Researcher: The target is a PadR N-terminal domain-containing transcription regulator from Streptomyces.

Target sequence: MRLTTPTRTVLLTLLEDPSRAHYGLEICEKTGLFSGTVYPVLARLEKYGWLESAWETTQEPDDGGAGLARPRRHYYRFTATGAAEARAELARRAQRGCGPWYVPEGGT

Starting binder: MTKEEIYEILKPIFGEDNAQQYVENLAMYEPELYDIFADALSSGKDAEDVVRIFEETDDLEEIERRIAEL

Structure prediction before any mutation:
Amino acid sequence: MRLTTPTRTVLLTLLEDPSRAHYGLEICEKTGLFSGTVYPVLARLEKYGWLESAWETTQEPDDGGAGLARPRRHYYRFTATGAAEARAELARRAQRGCGPWYVPEGGT
Amino acid sequence: MTKEEIYEILKPIFGEDNAQQYVENLAMYEPELYDIFADALSSGKDAEDVVRIFEETDDLEEIERRIAEL
Repeated sequence: MRLTTPTRTVLLTLLEDPSRAHYGLEICEKTGLFSGTVYPVLARLEKYGWLESAWETTQEPDDGGAGLARPRRHYYRFTATGAAEARAELARRAQRGCGPWYVPEGGT
Repeated sequence: MTKEEIYEILKPIFGEDNAQQYVENLAMYEPELYDIFADALSSGKDAEDVVRIFEETDDLEEIERRIAEL
């Protein structure tokens, strides 16, 4: 999985509450990223197997039906192993966060 | 280029549900990015390349520069 700066930002945001389902607009608000940036990231994370998605159910009686006034939204949550895999990849990047100006290989 | 035309181009890339959300939210909340995207596709740029650029950076100047280089 390619961890561009926006992808890393989205993942860190989702990992603050990894058991909850998130809407794309919520993620945009929390991260300050364009929806044009966030939605492709979410779609790739789903394709990669770290997230799963579903349409919001407007027929759930637990919410009292008041939410039926708005369009159904697509929400995302981590799969069973997705949060752990995302954390591991983020940790790998942090350990190698020397960037293009430093490569440990030269230390030998 | 119309929203429907853009949706049809994105549908094989994202699937129906994600493509619908992408187009609707881009047009509604980021009209500047929407215009950039529509113009790029009208110029014959590949939708996957443009989406990749949007995914990689959140800087309008950089986005426009990279699209021009496609």

Modeller: All structures and outcomes here are predicted rather than measured, and real binding may differ.

Researcher: The first round changes binder Asp17 to Thr, Tyr22 to Trp and Arg52 to Trp. On the target, Asp17 touches Trp55 and His74, Tyr22 lies against Gly36, Tyr39 and Pro40, and Arg52 grazes Arg2. What happens?

Modeller: Predicted binding is essentially unchanged, so the starting design remains the baseline. Thr17 and Trp22 reproduce the old contacts, while Trp52 meets target Arg44.

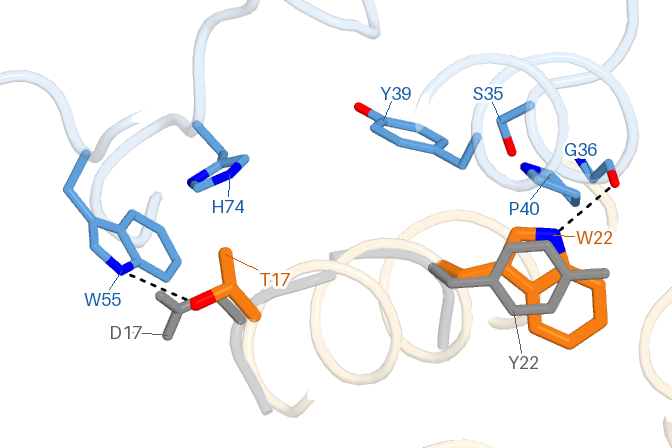
Tyr22 to Trp and Asp17 to Thr near target Tyr39 and Trp55, with old side chains gray, new ones orange and target residues blue. Dashes in these pictures mark polar contacts in a single prediction; the text counts only contacts that most of the models share.

Researcher: What about Tyr22 to Phe alone? The tyrosine also hydrogen-bonds to the backbone of target Gly36.

Modeller: Predicted binding is improved, making this the baseline. Phe22 loses that bond but keeps the packing, which suggests this patch suits a ring and has no need of the hydroxyl.

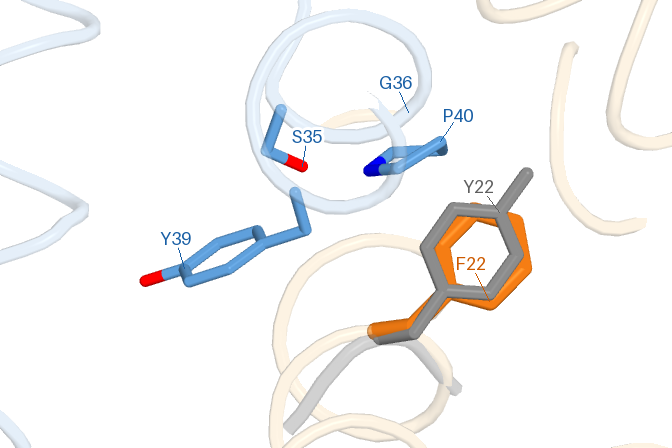
Tyr22 to Phe beside target Gly36, Tyr39 and Pro40.

Researcher: Next come Asn18 to Met, Gln20 to Trp and Asn25 to Trp. Asn18 hydrogen-bonds to target Glu46 and Tyr76; the others touch target Trp55 and Tyr39, respectively.

Modeller: Predicted affinity decreases, and the baseline stays. All three new side chains find packing partners, but Met18 gives up the hydrogen bonds, a plausible cost.

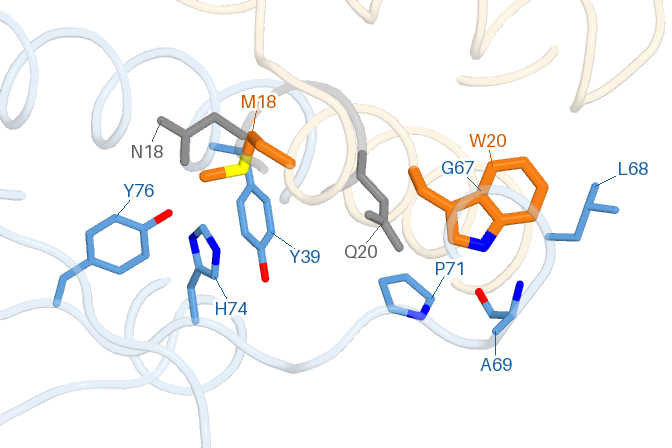
Asn18 to Met and Gln20 to Trp near target Tyr39, Pro71 and Tyr76.

Researcher: And Asp17 to Gly with Leu26 to Thr? Asp17 hydrogen-bonds to target Trp55, while Leu26 skims target Ser35 and Gly36.

Modeller: Predicted binding is stronger, and both are kept. Gly17 makes little contact, but Thr26 hydrogen-bonds to Ser35 and the Gly36 backbone. A small hydroxyl-bearing residue probably suits this polar spot, though neither mutation is tested alone.

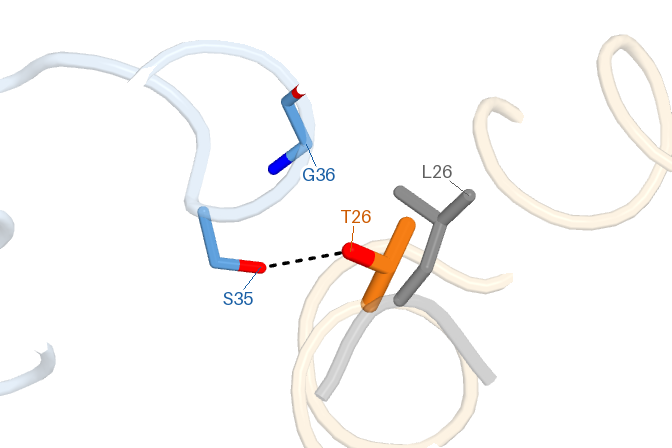
Leu26 to Thr beside target Ser35 and Gly36.

Researcher: What of Phe22 to Arg and Phe54 to Met? Both rings rest against target Gly36, and Phe22 also covers Tyr39 and Pro40.

Modeller: Predicted binding is greatly reduced, so both are dropped. No reliable bound arrangement emerges. Putting a charge against a largely nonpolar patch may be the trouble, but Met54 could contribute.

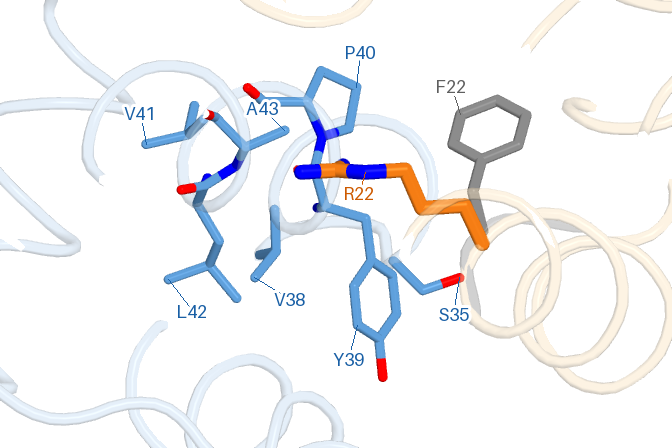
Phe22 to Arg, overlaid on the earlier design's pose, near target Tyr39 and Pro40.

Researcher: Then Phe14 to Leu and Gln20 to Asn? Phe14 contacts target Pro40 and Ala43, and Gln20 contacts target Trp55.

Modeller: Predicted affinity increases, giving a new baseline. Both smaller residues keep their partners, and the backbone of binder Ile13 gains a hydrogen bond to target Lys47, perhaps because the helix settles closer.

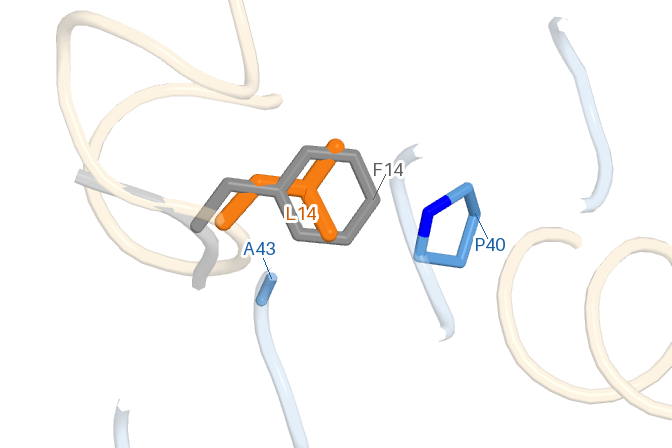
Phe14 to Leu beside target Pro40 and Ala43.

Researcher: Binder Glu56 only brushes target Arg2, Thr4 and Pro6. What does Glu56 to Pro do?

Modeller: It is predicted to impair binding severely and is discarded. Pro56 makes little contact, and binder Thr26 loses some of its hydrogen bonding. Proline lacks a backbone NH, so it may distort the fourth helix and shift the fit.

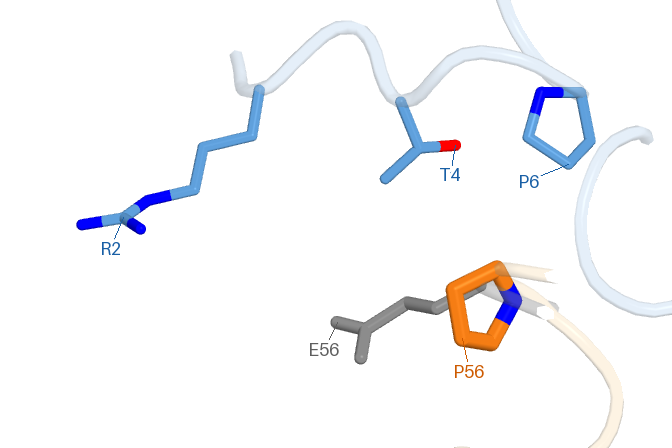
Glu56 to Pro near target Arg2, Thr4 and Pro6.

Researcher: How about Leu14 to Ile, Gln21 to Asn and Val51 to Met? Leu14 and Val51 touch target Pro40; Gln21 touches target Tyr39 and His74.

Modeller: Predicted binding is weaker, so the baseline holds. Ile14 loses Pro40, and Asn21 loses His74 while gaining a hydrogen bond to target Tyr76. The lost packing may outweigh that bond.

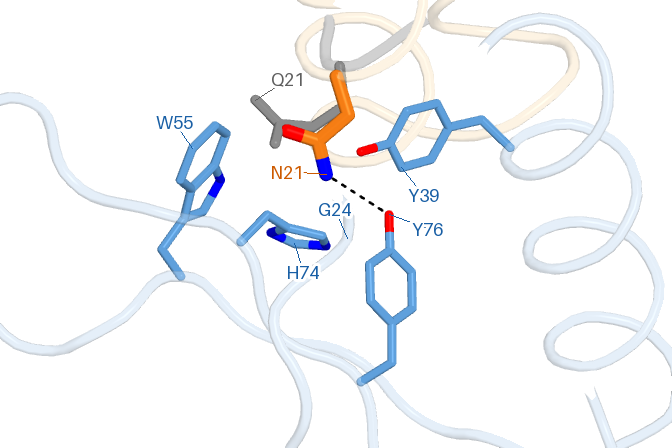
Gln21 to Asn among target Tyr39, His74 and Tyr76.

Researcher: The next round has Leu14 to Met, Gly17 to Gln and Glu30 to Lys. On the target, Leu14 meets Pro40 and Ala43, Gly17 grazes Trp55, and Glu30 lies on Phe34 and hydrogen-bonds to Ser35.

Modeller: Predicted affinity decreases sharply, and none is kept. The complex is too uncertain to assign contacts, though lysine's side chain cannot accept hydrogen bonds as glutamate's does, which may matter at Ser35.

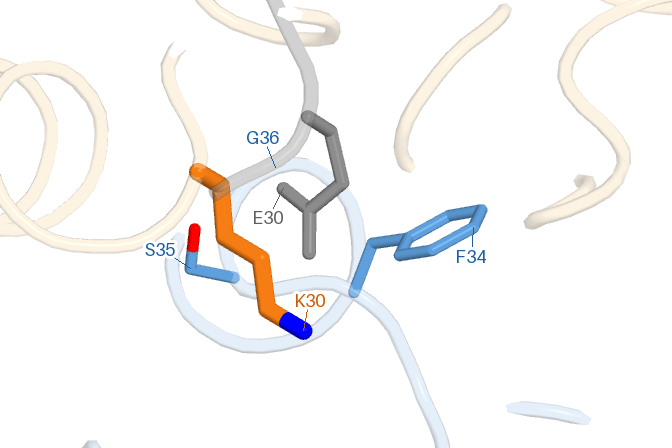
Glu30 to Lys near target Phe34 and Ser35.

Researcher: And Glu16 to Ile, Gly17 to Tyr and Asn18 to Gln? Glu16 hydrogen-bonds to target Trp55, Gly17 sits nearby, and Asn18 bonds to target Glu46 and Tyr76.

Modeller: Predicted binding is far weaker, leaving the baseline in place. The binder has no dependable placement, so crowding and disrupted hydrogen bonds are only possible explanations.

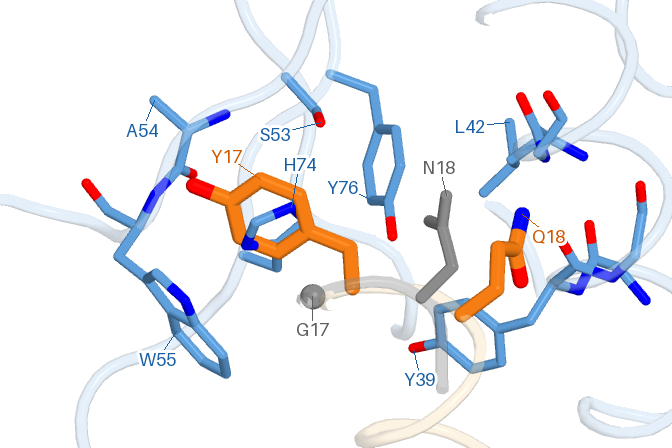
Asn18 to Gln and Gly17 to Tyr, overlaid on the earlier design's pose, near target Trp55 and Tyr76.

Researcher: What about Ile13 to Glu and Phe54 to Tyr? Their backbones hydrogen-bond to target Lys47 and Thr37, respectively, and the ring lies on target Gly36.

Modeller: The pair is predicted to impair binding greatly and is set aside. Glu13 has no stable partner, and Tyr54 contacts target Trp101 instead, suggesting a rearranged interface.

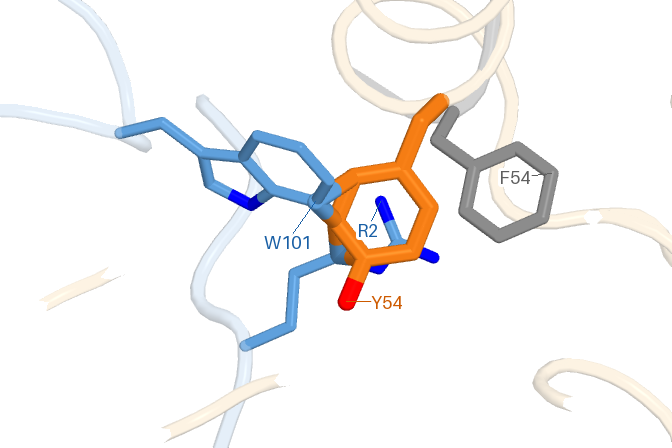
Phe54 to Tyr near target Arg2 and Trp101, with the old binder overlaid on the new pose.

Researcher: Then Thr26 to Leu and Glu55 to Asp? Thr26 bonds to target Ser35 and Gly36. Glu55 touches target Pro40 and Val41 and forms salt bridges with Arg2 and Arg44.

Modeller: Predicted binding is reduced, and neither is kept. Asp55 retains the salt bridges but loses the packing, while Leu26 forfeits the hydrogen bonds. Either loss could be responsible.

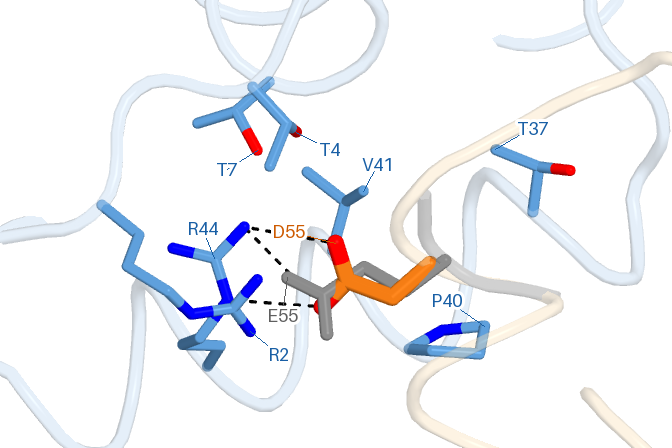
Glu55 to Asp near target Arg2, Pro40, Val41 and Arg44.

Researcher: Next are Glu55 to Ala, Glu56 to Asp and Asp58 to Asn. Glu55 has those same contacts, Glu56 hardly reaches the target, and Asp58 engages target Leu33, Phe34 and Thr37.

Modeller: Predicted binding is improved, and all three enter the baseline. Ala55 stays against Pro40, Asp56 takes over the Arg44 salt bridge, and Asn58 keeps its hydrogen bonds while adding packing against Thr37. Position 55 apparently needs no charge in this combination.

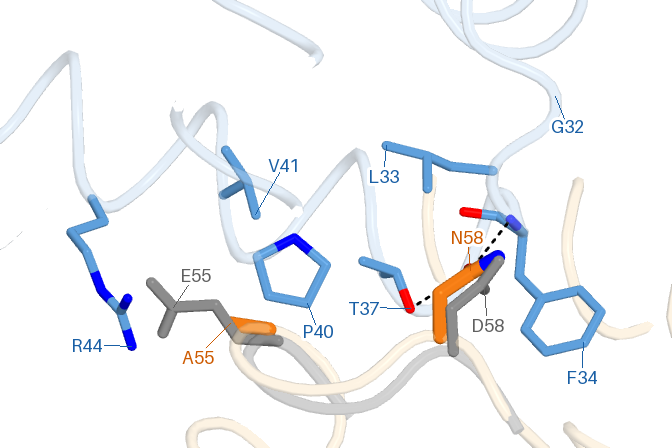
Glu55 to Ala and Asp58 to Asn near target Phe34, Thr37, Pro40 and Arg44.

Researcher: What of binder Glu16 to Pro, Leu33 to Ile and Asp56 to Glu? The old residues contact target Trp55, Phe34 and Arg44, respectively.

Modeller: Predicted affinity decreases steeply, so the baseline stands. Ile33 keeps Phe34, but Pro16 loses Trp55, Glu56 switches to target Arg2, and binder Thr26 loses some hydrogen bonding. A helical proline is again a suspect, though not isolated here.

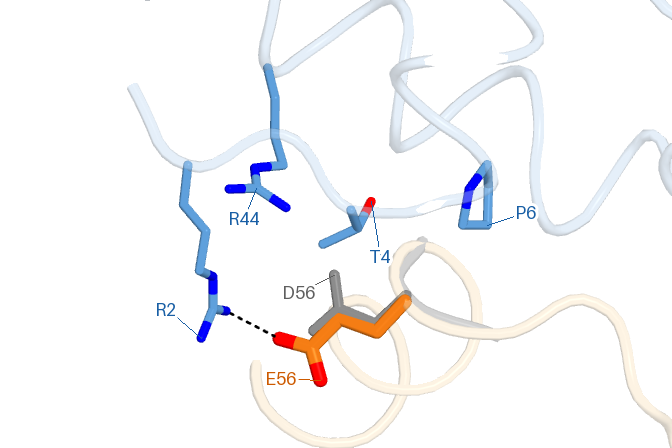
Asp56 to Glu near target Arg2, Thr4 and Arg44.

Researcher: And Asn18 to Asp, Gln21 to Tyr and Phe22 to Leu? On the target, Asn18 bonds to Glu46 and Tyr76, Gln21 touches Tyr39, Trp55 and His74, and Phe22 covers Gly36, Tyr39 and Pro40.

Modeller: Predicted binding is much weaker, and none carries forward. Tyr21 keeps its packing, but Asp18 puts a negative charge beside Glu46 and Leu22 loses Gly36. Repulsion and poorer coverage probably both contribute.

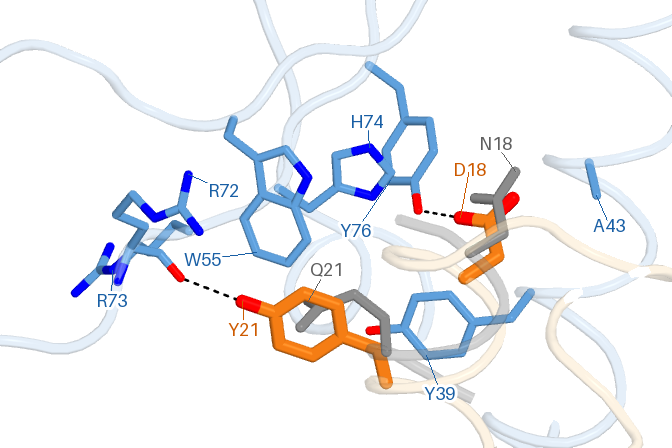
Asn18 to Asp and Gln21 to Tyr near target Tyr39, Trp55, His74 and Tyr76.

Researcher: How about Asn20 to His, Gln21 to Met and Ile63 to Lys? Asn20 touches target Trp55, Gln21 has the same aromatic neighbours, and Ile63 has no consistent contact.

Modeller: Predicted affinity increases, and this becomes the baseline. His20 and Met21 keep those partners, and Lys63 hydrogen-bonds to target Thr37, although binder Leu14 and Val51 leave target Pro40. Flexible, nonpolar methionine may suit the aromatic cluster, but its share cannot be separated.

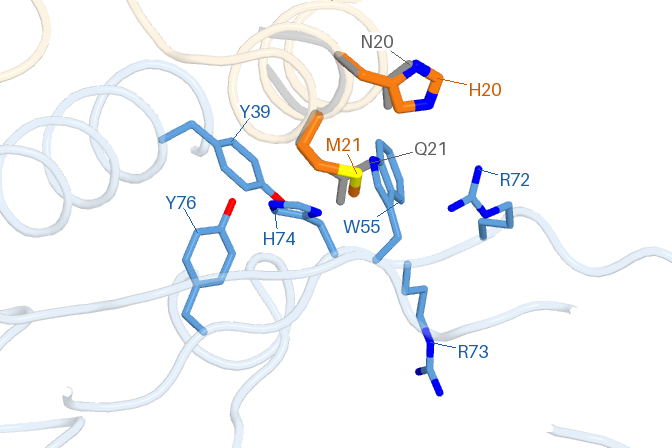
Gln21 to Met and Asn20 to His near target Tyr39, Trp55 and His74.

Researcher: Which design is best overall?

Modeller: This baseline, with far stronger predicted binding than the start and a confidently modelled interface: MTKEEIYEILKPILGEGNAHMFVENTAMYEPELYDIFADALSSGKDAEDVVRIFADTNDLEEKERRIAEL

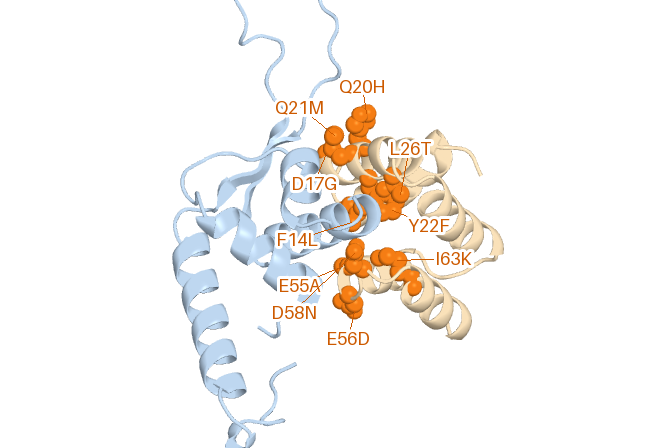
The whole final complex, with the target pale blue, the binder pale orange and side chains that differ from the start as orange spheres.

Researcher: So what does this target want from a binder?

Modeller: The predictions favor nonpolar packing from the binder's second helix: an aromatic ring at 22, preferably Phe, over target Gly36, Tyr39 and Pro40, and Met21 among target Tyr39, Trp55 and His74. Around that, they favor matched polar groups: neutral Asn18 for target Glu46 and Tyr76, Thr26 and Glu30 for target Ser35 and Gly36, Asp56 for target Arg44, and Asn58 and Lys63 for target Thr37.

They also favor keeping binder Phe54 and avoiding proline in the contacting helices, an acid at 18, or a positive charge at 22 or 30. Only Phe22 and Pro56 are tested singly, so the other preferences are inferred from combined mutations.